How does a small protein grip a surface crowded with arginines? Their positive tips invite acidic partners, while their long stems and flat ends can also lie against nonpolar or aromatic side chains. That is the problem posed by this target, an excisionase-family DNA binding domain protein from Nakamurella, where arginines surround an exposed tyrosine and leucine.

Target: MEAIEAPATTITAKEDTSPKLLLRIEEAAEQLGIGRSLMYRLVLSGAIESVRLGRLRRIPAECLGEHVRRLRDEARSTQVK

Starting binder, an 85-residue minibinder: SPPNLFAIFLEDKDGDTEEYNSRDDLTSADEVVSEIKSGKYKRATIIVGDGEGSVKIFDIPDNLEEVIEKVREAIEKAKEALEQQ

Modelled complex:
């Protein structure tokens, strides 16, 4: 039995506007638009803040925006402006 | 705090992941292997080193034996590194 994914498009079928305070690593990677491997590296290196709940690792949603802001600031500060 | 020598994430069929990290008080490779064999998980991510090491992602059960081998290797290397401290 093969797994049948939506063949042409995987789209978030619903818009959930309720703020999710703690994201799974996979969810955080999707929101940042990066692959799982890079996300795991960012979390384990501490470049993105995360918390542990027992064996669960979660990323506070606000930390994603903070990370993006830091990346933008770093990119701007290394350019001649 | 000490650097991470490995991290193993086991993703269950609901998408939740459980983390086994060298910085935790990890009991044994056999415990992690037992969890991998349980059938609860669809994917394993094995990370050796912080950010500079390898990240390998495996679908389970298709790669069961390779996942077990990599988990044992990661934990054994971490034990050797800690004993050299």
């Amino acid at each position: 039995m093969e797994a049948i994914e939506a063949p042409a498009t995987t789209i978030t079928a619903k818009e959930d506007t309720s703020p999710k305070l703690l994201l799974r690593i996979e969810e955080a990677a999707e929101q940042l638009g990066i692959g799982r491997s890079l996300m795991y590296r960012l979390v384990l290196s501490g470049a993105i803040e995360s918390v542990r709940l027992g064996r669960l690792r979660r990323i506070p949603a606000e930390c994603l925006g903070e990370h993006v802001r830091r990346l933008r600031d770093e990119a701007r500060s290394t350019q001649v402006k | 705090s000490p650097p991470n020598l490995f991290a193993i994430f086991l993703e269950d069929k609901d998408g939740d992941t459980e983390e086994y990290n060298s910085r935790d008080d990890l009991t044994s490779a056999d415990e992690v292997v037992s969890e991998i064999k349980s059938g609860k998980y669809k994917r394993a991510t094995i990370i050796v080193g912080d950010g500079e090491g390898s990240v390998k992602i495996f679908d389970i059960p298709d790669n069961l034996e390779e996942v077990i081998e990599k988990v044992r290797e990661a934990i054994e290397k971490a034990k050797e590194a800690l004993e050299q401290q």

Every structure and outcome here reflects how a computer model sees the interface, and none comes from a laboratory. Each mutant is made from, and compared with, the best design so far, called the template.

The edits are E to S at position 18 and E to M at position 52. Binder E18 grazes target R55 and L56, and E52 grazes target R41. How would you describe the predicted impact on binding?

Negligible, most likely, so the template stays. S18 grazes the same residues and M52 finds no steady partner, suggesting that neither glutamate contributes much.

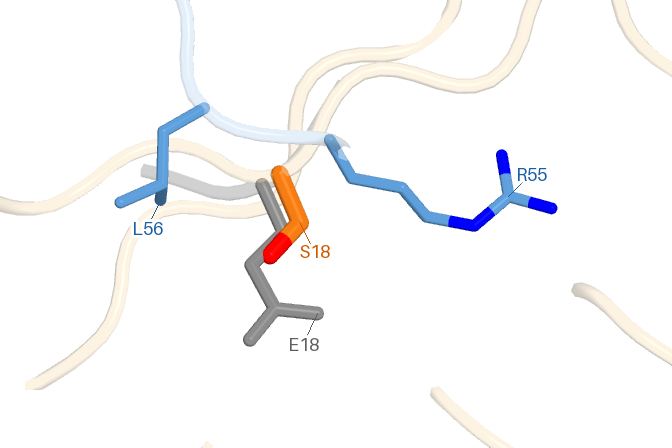
E to S at position 18 beside target R55 and L56, with the old side chain gray, the new one orange and target residues blue. Throughout, dashed lines are the polar contacts of just the one model drawn; the discussion ignores those that don't recur across predictions.

Binder G51 and G53 hydrogen-bond to target R41 through their backbones. Is it true that G to S at position 51 and G to D at position 53 would leave binding unaffected?

Yes, essentially unaffected in the prediction, and the template is kept. Those bonds disappear, while binder I57 settles against target R36. The loop's hold on R41 seems dispensable.

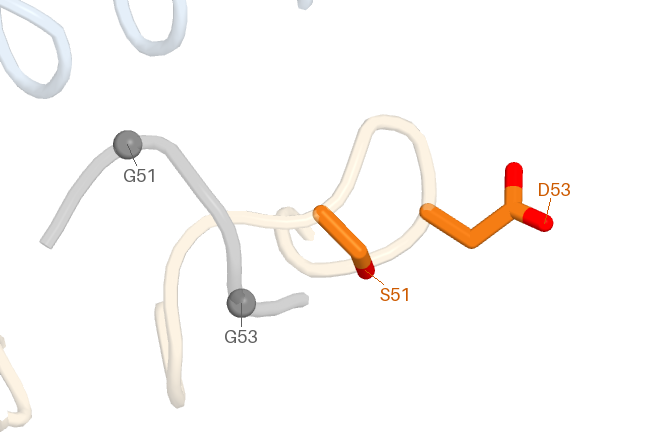
G to S at position 51 and G to D at position 53, with the old binder laid onto the new pose and no target residue near enough to draw.

Binder F9 rests against target I25 and Y40, while binder I57 brushes target R36 and S37. Is the binder worse than the template after F to W at position 9 and I to L at position 57?

Yes, it is predicted to bind worse, and both edits are dropped. The model cannot place this mutant reliably. Tryptophan may be too bulky for the spot beside Y40, though the leucine could also be responsible.

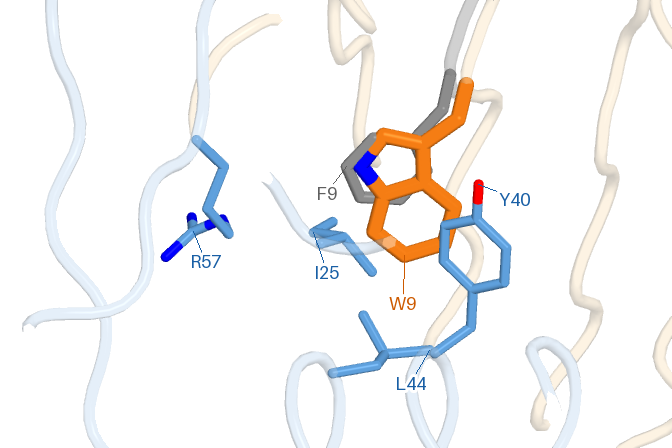
F to W at position 9, with target I25, Y40, L44 and R57.

This mutant carries D to E at position 14, T to Y at position 17 and E to K at position 19. D14 lightly touches target R24, and T17 skims target E26, Y40, R55 and L56. E19 forms salt bridges with target R52 and R57 and pairs its backbone with target R55. Will the binder engage more strongly?

No, far less strongly, according to the model, so the template stands. No trustworthy pose emerges. A lysine facing arginines plausibly turns attraction into repulsion, although the other edits may share the blame.

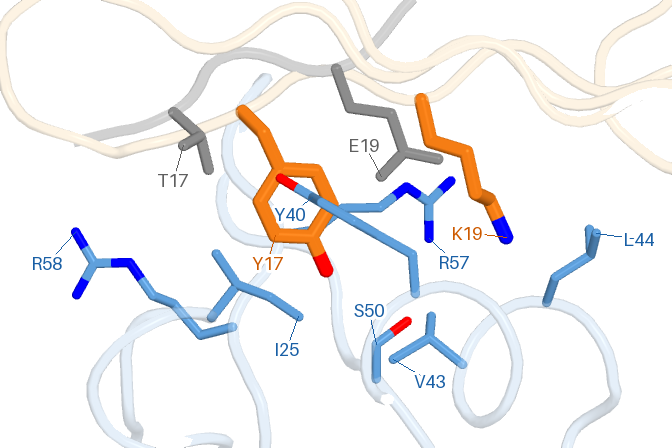
T to Y at position 17 and E to K at position 19, with target residues including I25, Y40 and R57.

The edits are E to Q at position 19, where the glutamate bridges to target R52 and R57, and E to D at position 31, which has no steady target contact. What is the expected impact?

Negative, most likely, and the mutant is set aside with its pose uncertain. Glutamine keeps glutamate's size but lacks its charge, hinting that the charge matters, though the edit at 31 is not tested separately.

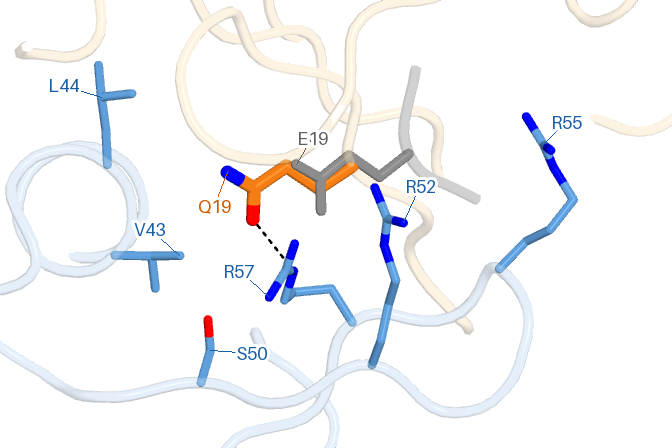
E to Q at position 19, with target residues including R52, R55 and R57.

Binder E11 forms a salt bridge with target R36 but sits near the like-charged target E26. Binder D24 bridges to target R52. Would E to Q at position 11 and D to E at position 24 leave binding unaffected?

Yes, predicted binding hardly moves, so nothing is adopted. Q11 gives up both the attraction and the repulsion, which may cancel. E24 still reaches R52, and as binder E19 lets go of that arginine, binder D25 engages it and target R55.

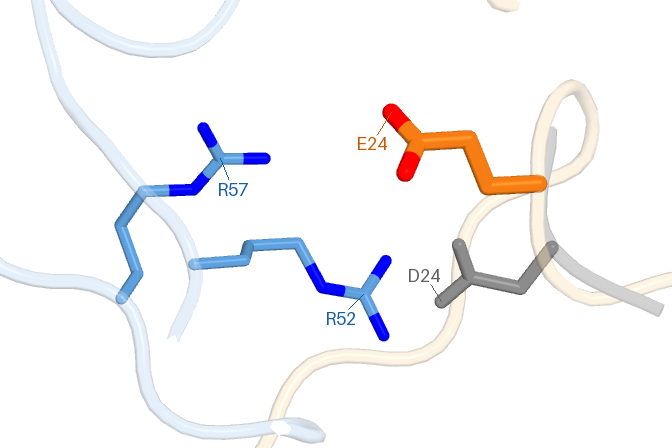
D to E at position 24, with target R52 and R57.

Binder D16 makes a salt bridge with target R58, and binder E18 only grazes target R55 and L56. Does the binder fall behind the template after D to E at position 16 and E to Y at position 18?

No, it is predicted to bind better and becomes the template. E16 keeps the bridge and also leans on L56, while Y18 lies against R55 and L56. The ring probably covers nonpolar surface that neither glutamate nor serine does, but the edits share the credit.

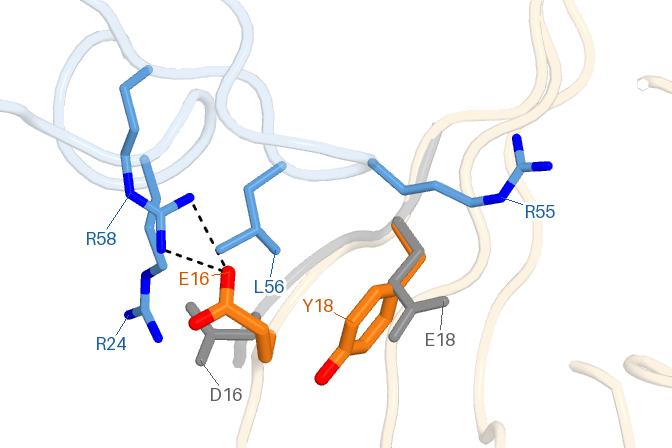
D to E at position 16 and E to Y at position 18, with target R24, R55, L56 and R58.

The backbone of binder G15 hydrogen-bonds to target R24, and binder D50 brushes target R41, L44 and S45. Will G to W at position 15 and D to V at position 50 strengthen the grip?

No, the modelled grip weakens, and neither edit is kept. W15 retains the backbone bond and V50 rests on S45, but binder D24 and E31 lose salt bridges to target R55 as binder D25 gains one. These contacts do not clearly explain the decline.

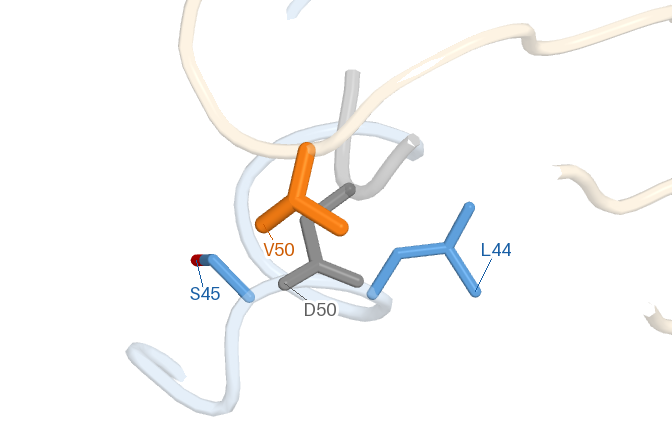
D to V at position 50, with target L44 and S45.

The edits are E to I at position 16 and Y to W at position 18. E16 touches target L56 and bridges to target R58, while Y18 covers target R55 and L56. How would you describe the predicted impact?

Negative, most likely, so the template holds. I16 sits against target E26 and Y40 instead, and W18 keeps only R55. Losing both the bridge to R58 and the cover over L56 is a plausible cause.

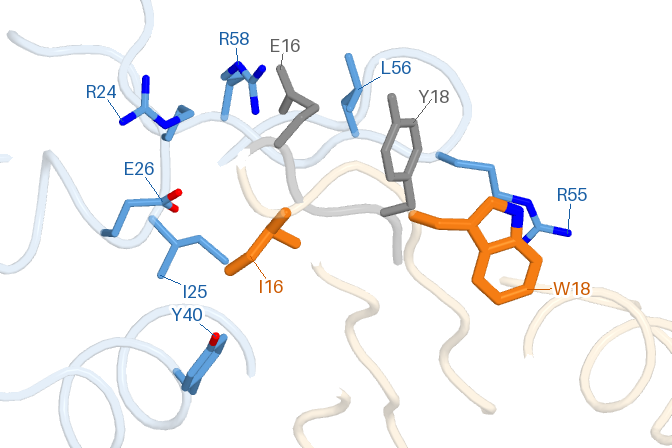
E to I at position 16 and Y to W at position 18, with target residues including E26, Y40, R55, L56 and R58.

Binder A7 touches target L44, E11 lies between target E26 and R36, and I47 rests on target Y40 and L44. Is it true that A to L at position 7, E to T at position 11 and I to S at position 47 would leave binding unaffected?

Yes, the computed result is about the same, and the template continues. L7 and S47 both touch L44, and T11 hydrogen-bonds to Y40. That bond and the larger residue at 7 may offset the smaller one at 47.

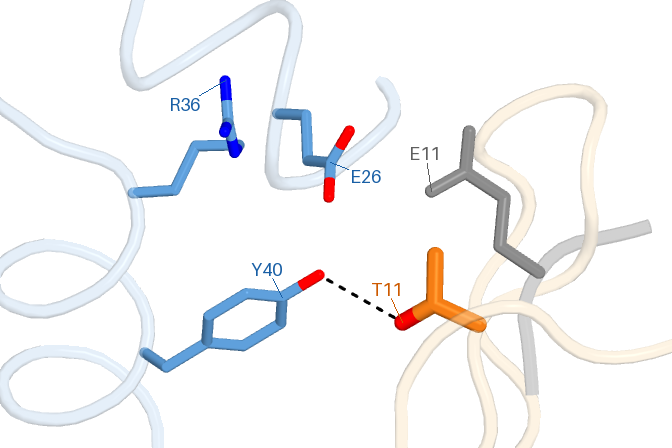
E to T at position 11, with target E26, R36 and Y40.

Binder E19 ties into target R52, R55 and R57, and binder D24 bridges to target R52 and R55. Is the binder worse after E to R at position 19 and D to Y at position 24?

Yes, its predicted binding is far worse, and it is discarded. The model finds no dependable pose. Removing these acids and adding a positive charge probably sets the binder against the arginine cluster.

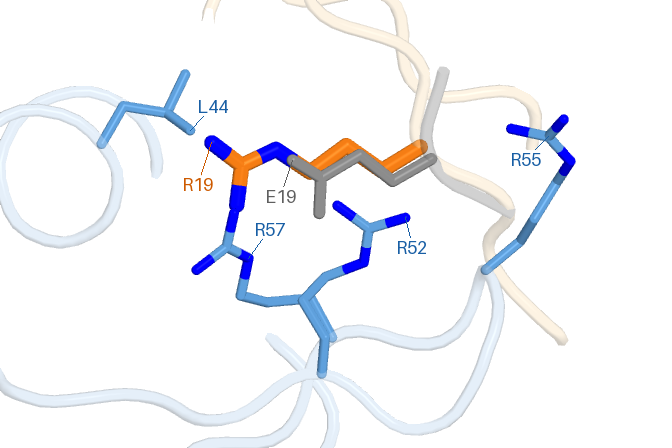
E to R at position 19, with the mutant laid onto the template's pose beside target L44, R52, R55 and R57.

Binder G15 offers its backbone to target R24, and binder Y20 lies against target R55. Will G to W at position 15 and Y to D at position 20 let the binder engage more strongly?

No, much less strongly in the prediction, with no reliable pose, so the template is unchanged. W15 also appears in an earlier, milder decline and may cost something itself. The deeper fall suggests that an acid cannot replace the ring against R55.

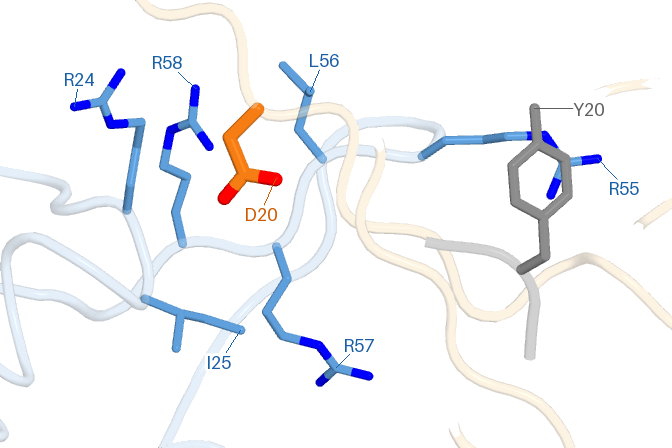
Y to D at position 20, with the mutant laid onto the template's pose near target residues including R55, L56 and R57.

The edits are E to D at position 16, restoring the starting residue, and Y to W at position 20. E16 contacts target L56 and R58, and Y20 contacts target R55. What impact is expected?

Positive, most likely, and this mutant becomes the template. D16 bridges to target R24 as well as R58 and still touches L56. W20 lies on R55, and binder T17 settles against target I25 and Y40. A broader ring and a better-placed acid may both help.

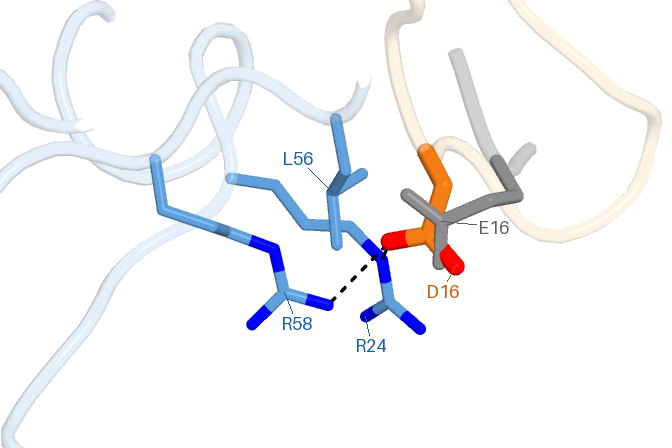
E to D at position 16, with target R24, L56 and R58.

Binder L26 has no steady target contact, and binder S54 just brushes target R41. Would L to G at position 26 and S to L at position 54 leave binding unaffected?

Yes, essentially unaffected as modelled, so the edits are left behind. Neither new residue holds on to the target, as fits positions at the margin of the interface.

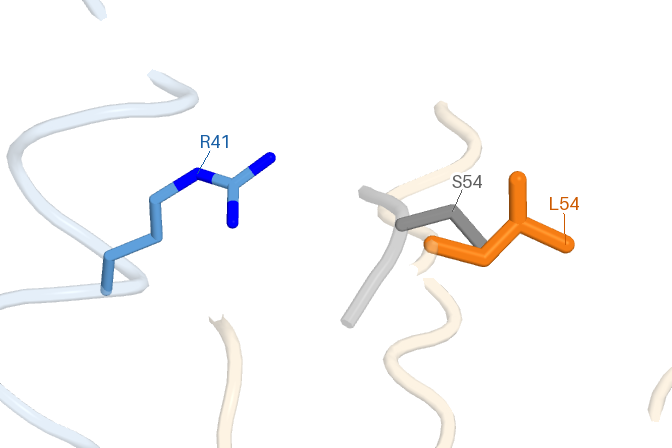
S to L at position 54, with target R41.

This mutant has P to M at position 3, E to V at position 11 and G to N at position 49. P3 has no steady partner, E11 sits between target E26 and R36, and G49 grazes target L44. Is it a worse binder than the template?

No, it is predicted to bind better and takes over as template. M3 and N49 make no lasting contact. V11 rests against E26, which now forms a salt bridge with binder R43, and binder T17 hydrogen-bonds to target Y40. Relief of repulsion may help, but glutamine and threonine also remove the charge without a net gain, so valine's shape or the accompanying edits may matter.

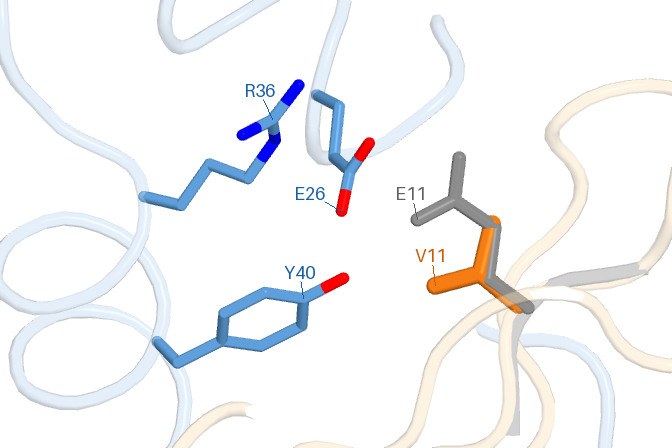
E to V at position 11, with target E26, R36 and Y40.

Binder F9 lies against target Y40, and binder S54 skims target R41. Will F to Q at position 9 and S to N at position 54 tighten the interaction?

No, the predicted interaction is far weaker, and the template is retained. Q9 still touches Y40 and N54 has no steady partner, while binder A7 loses target L44 and binder T17 loses target I25. Since position 54 tolerates leucine, the likelier cause is a polar side chain disturbing the nonpolar patch.

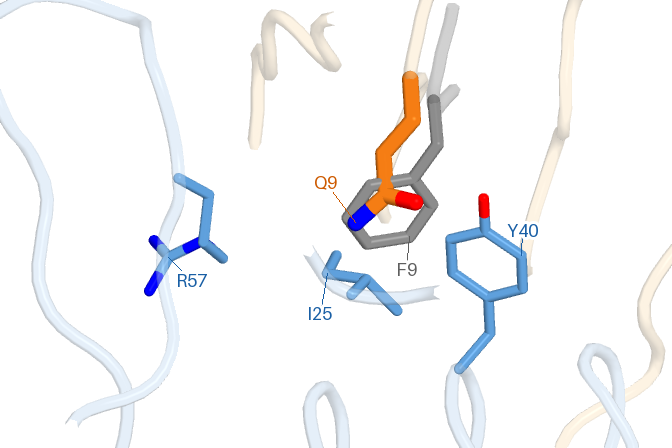
F to Q at position 9, with target I25, Y40 and R57.

The best design overall keeps M3, V11, Y18, W20 and N49 as its differences from the start. It is predicted to bind far better than the starting binder, with a confidently modelled interface.

Final binder: SPMNLFAIFLVDKDGDTYEWNSRDDLTSADEVVSEIKSGKYKRATIIVNDGEGSVKIFDIPDNLEEVIEKVREAIEKAKEALEQQ

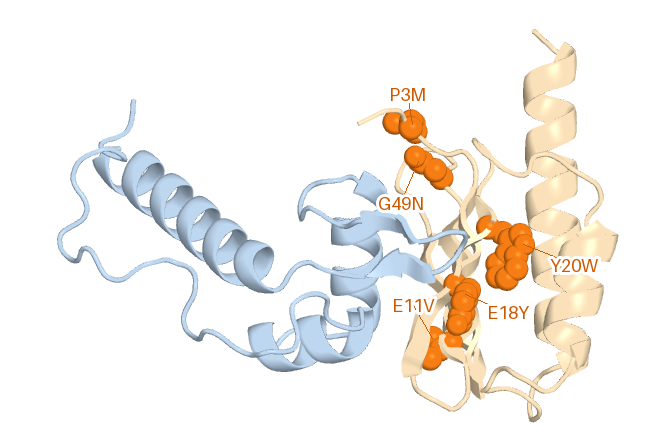
The whole final complex, with the target pale blue, the binder pale orange and side chains that differ from the start as orange spheres.

What does this target want from a binder? The predictions favor a strand that pairs its backbone with target R55 and R57 and mixes acids with rings. Binder position 16 suits an acid reaching target R58 and, as aspartate, R24. Position 19 suits glutamate facing target R57, with binder D24, D25 and E31 meeting target R52 and R55. Tyrosine at 18 and tryptophan at 20 cover target R55, with the tyrosine also reaching L56.

Around target Y40 and L44, the predictions favor phenylalanine at 9, supported by binder A7, T17 and I47, and a small uncharged residue such as valine at 11 beside target E26. They disfavor mutants that neutralize or reverse the charge at 19, remove the acid at 16 or the ring at 20, put tryptophan at 15, or replace F9 with something bulkier or polar. Each of these lessons rests on edits made in combination.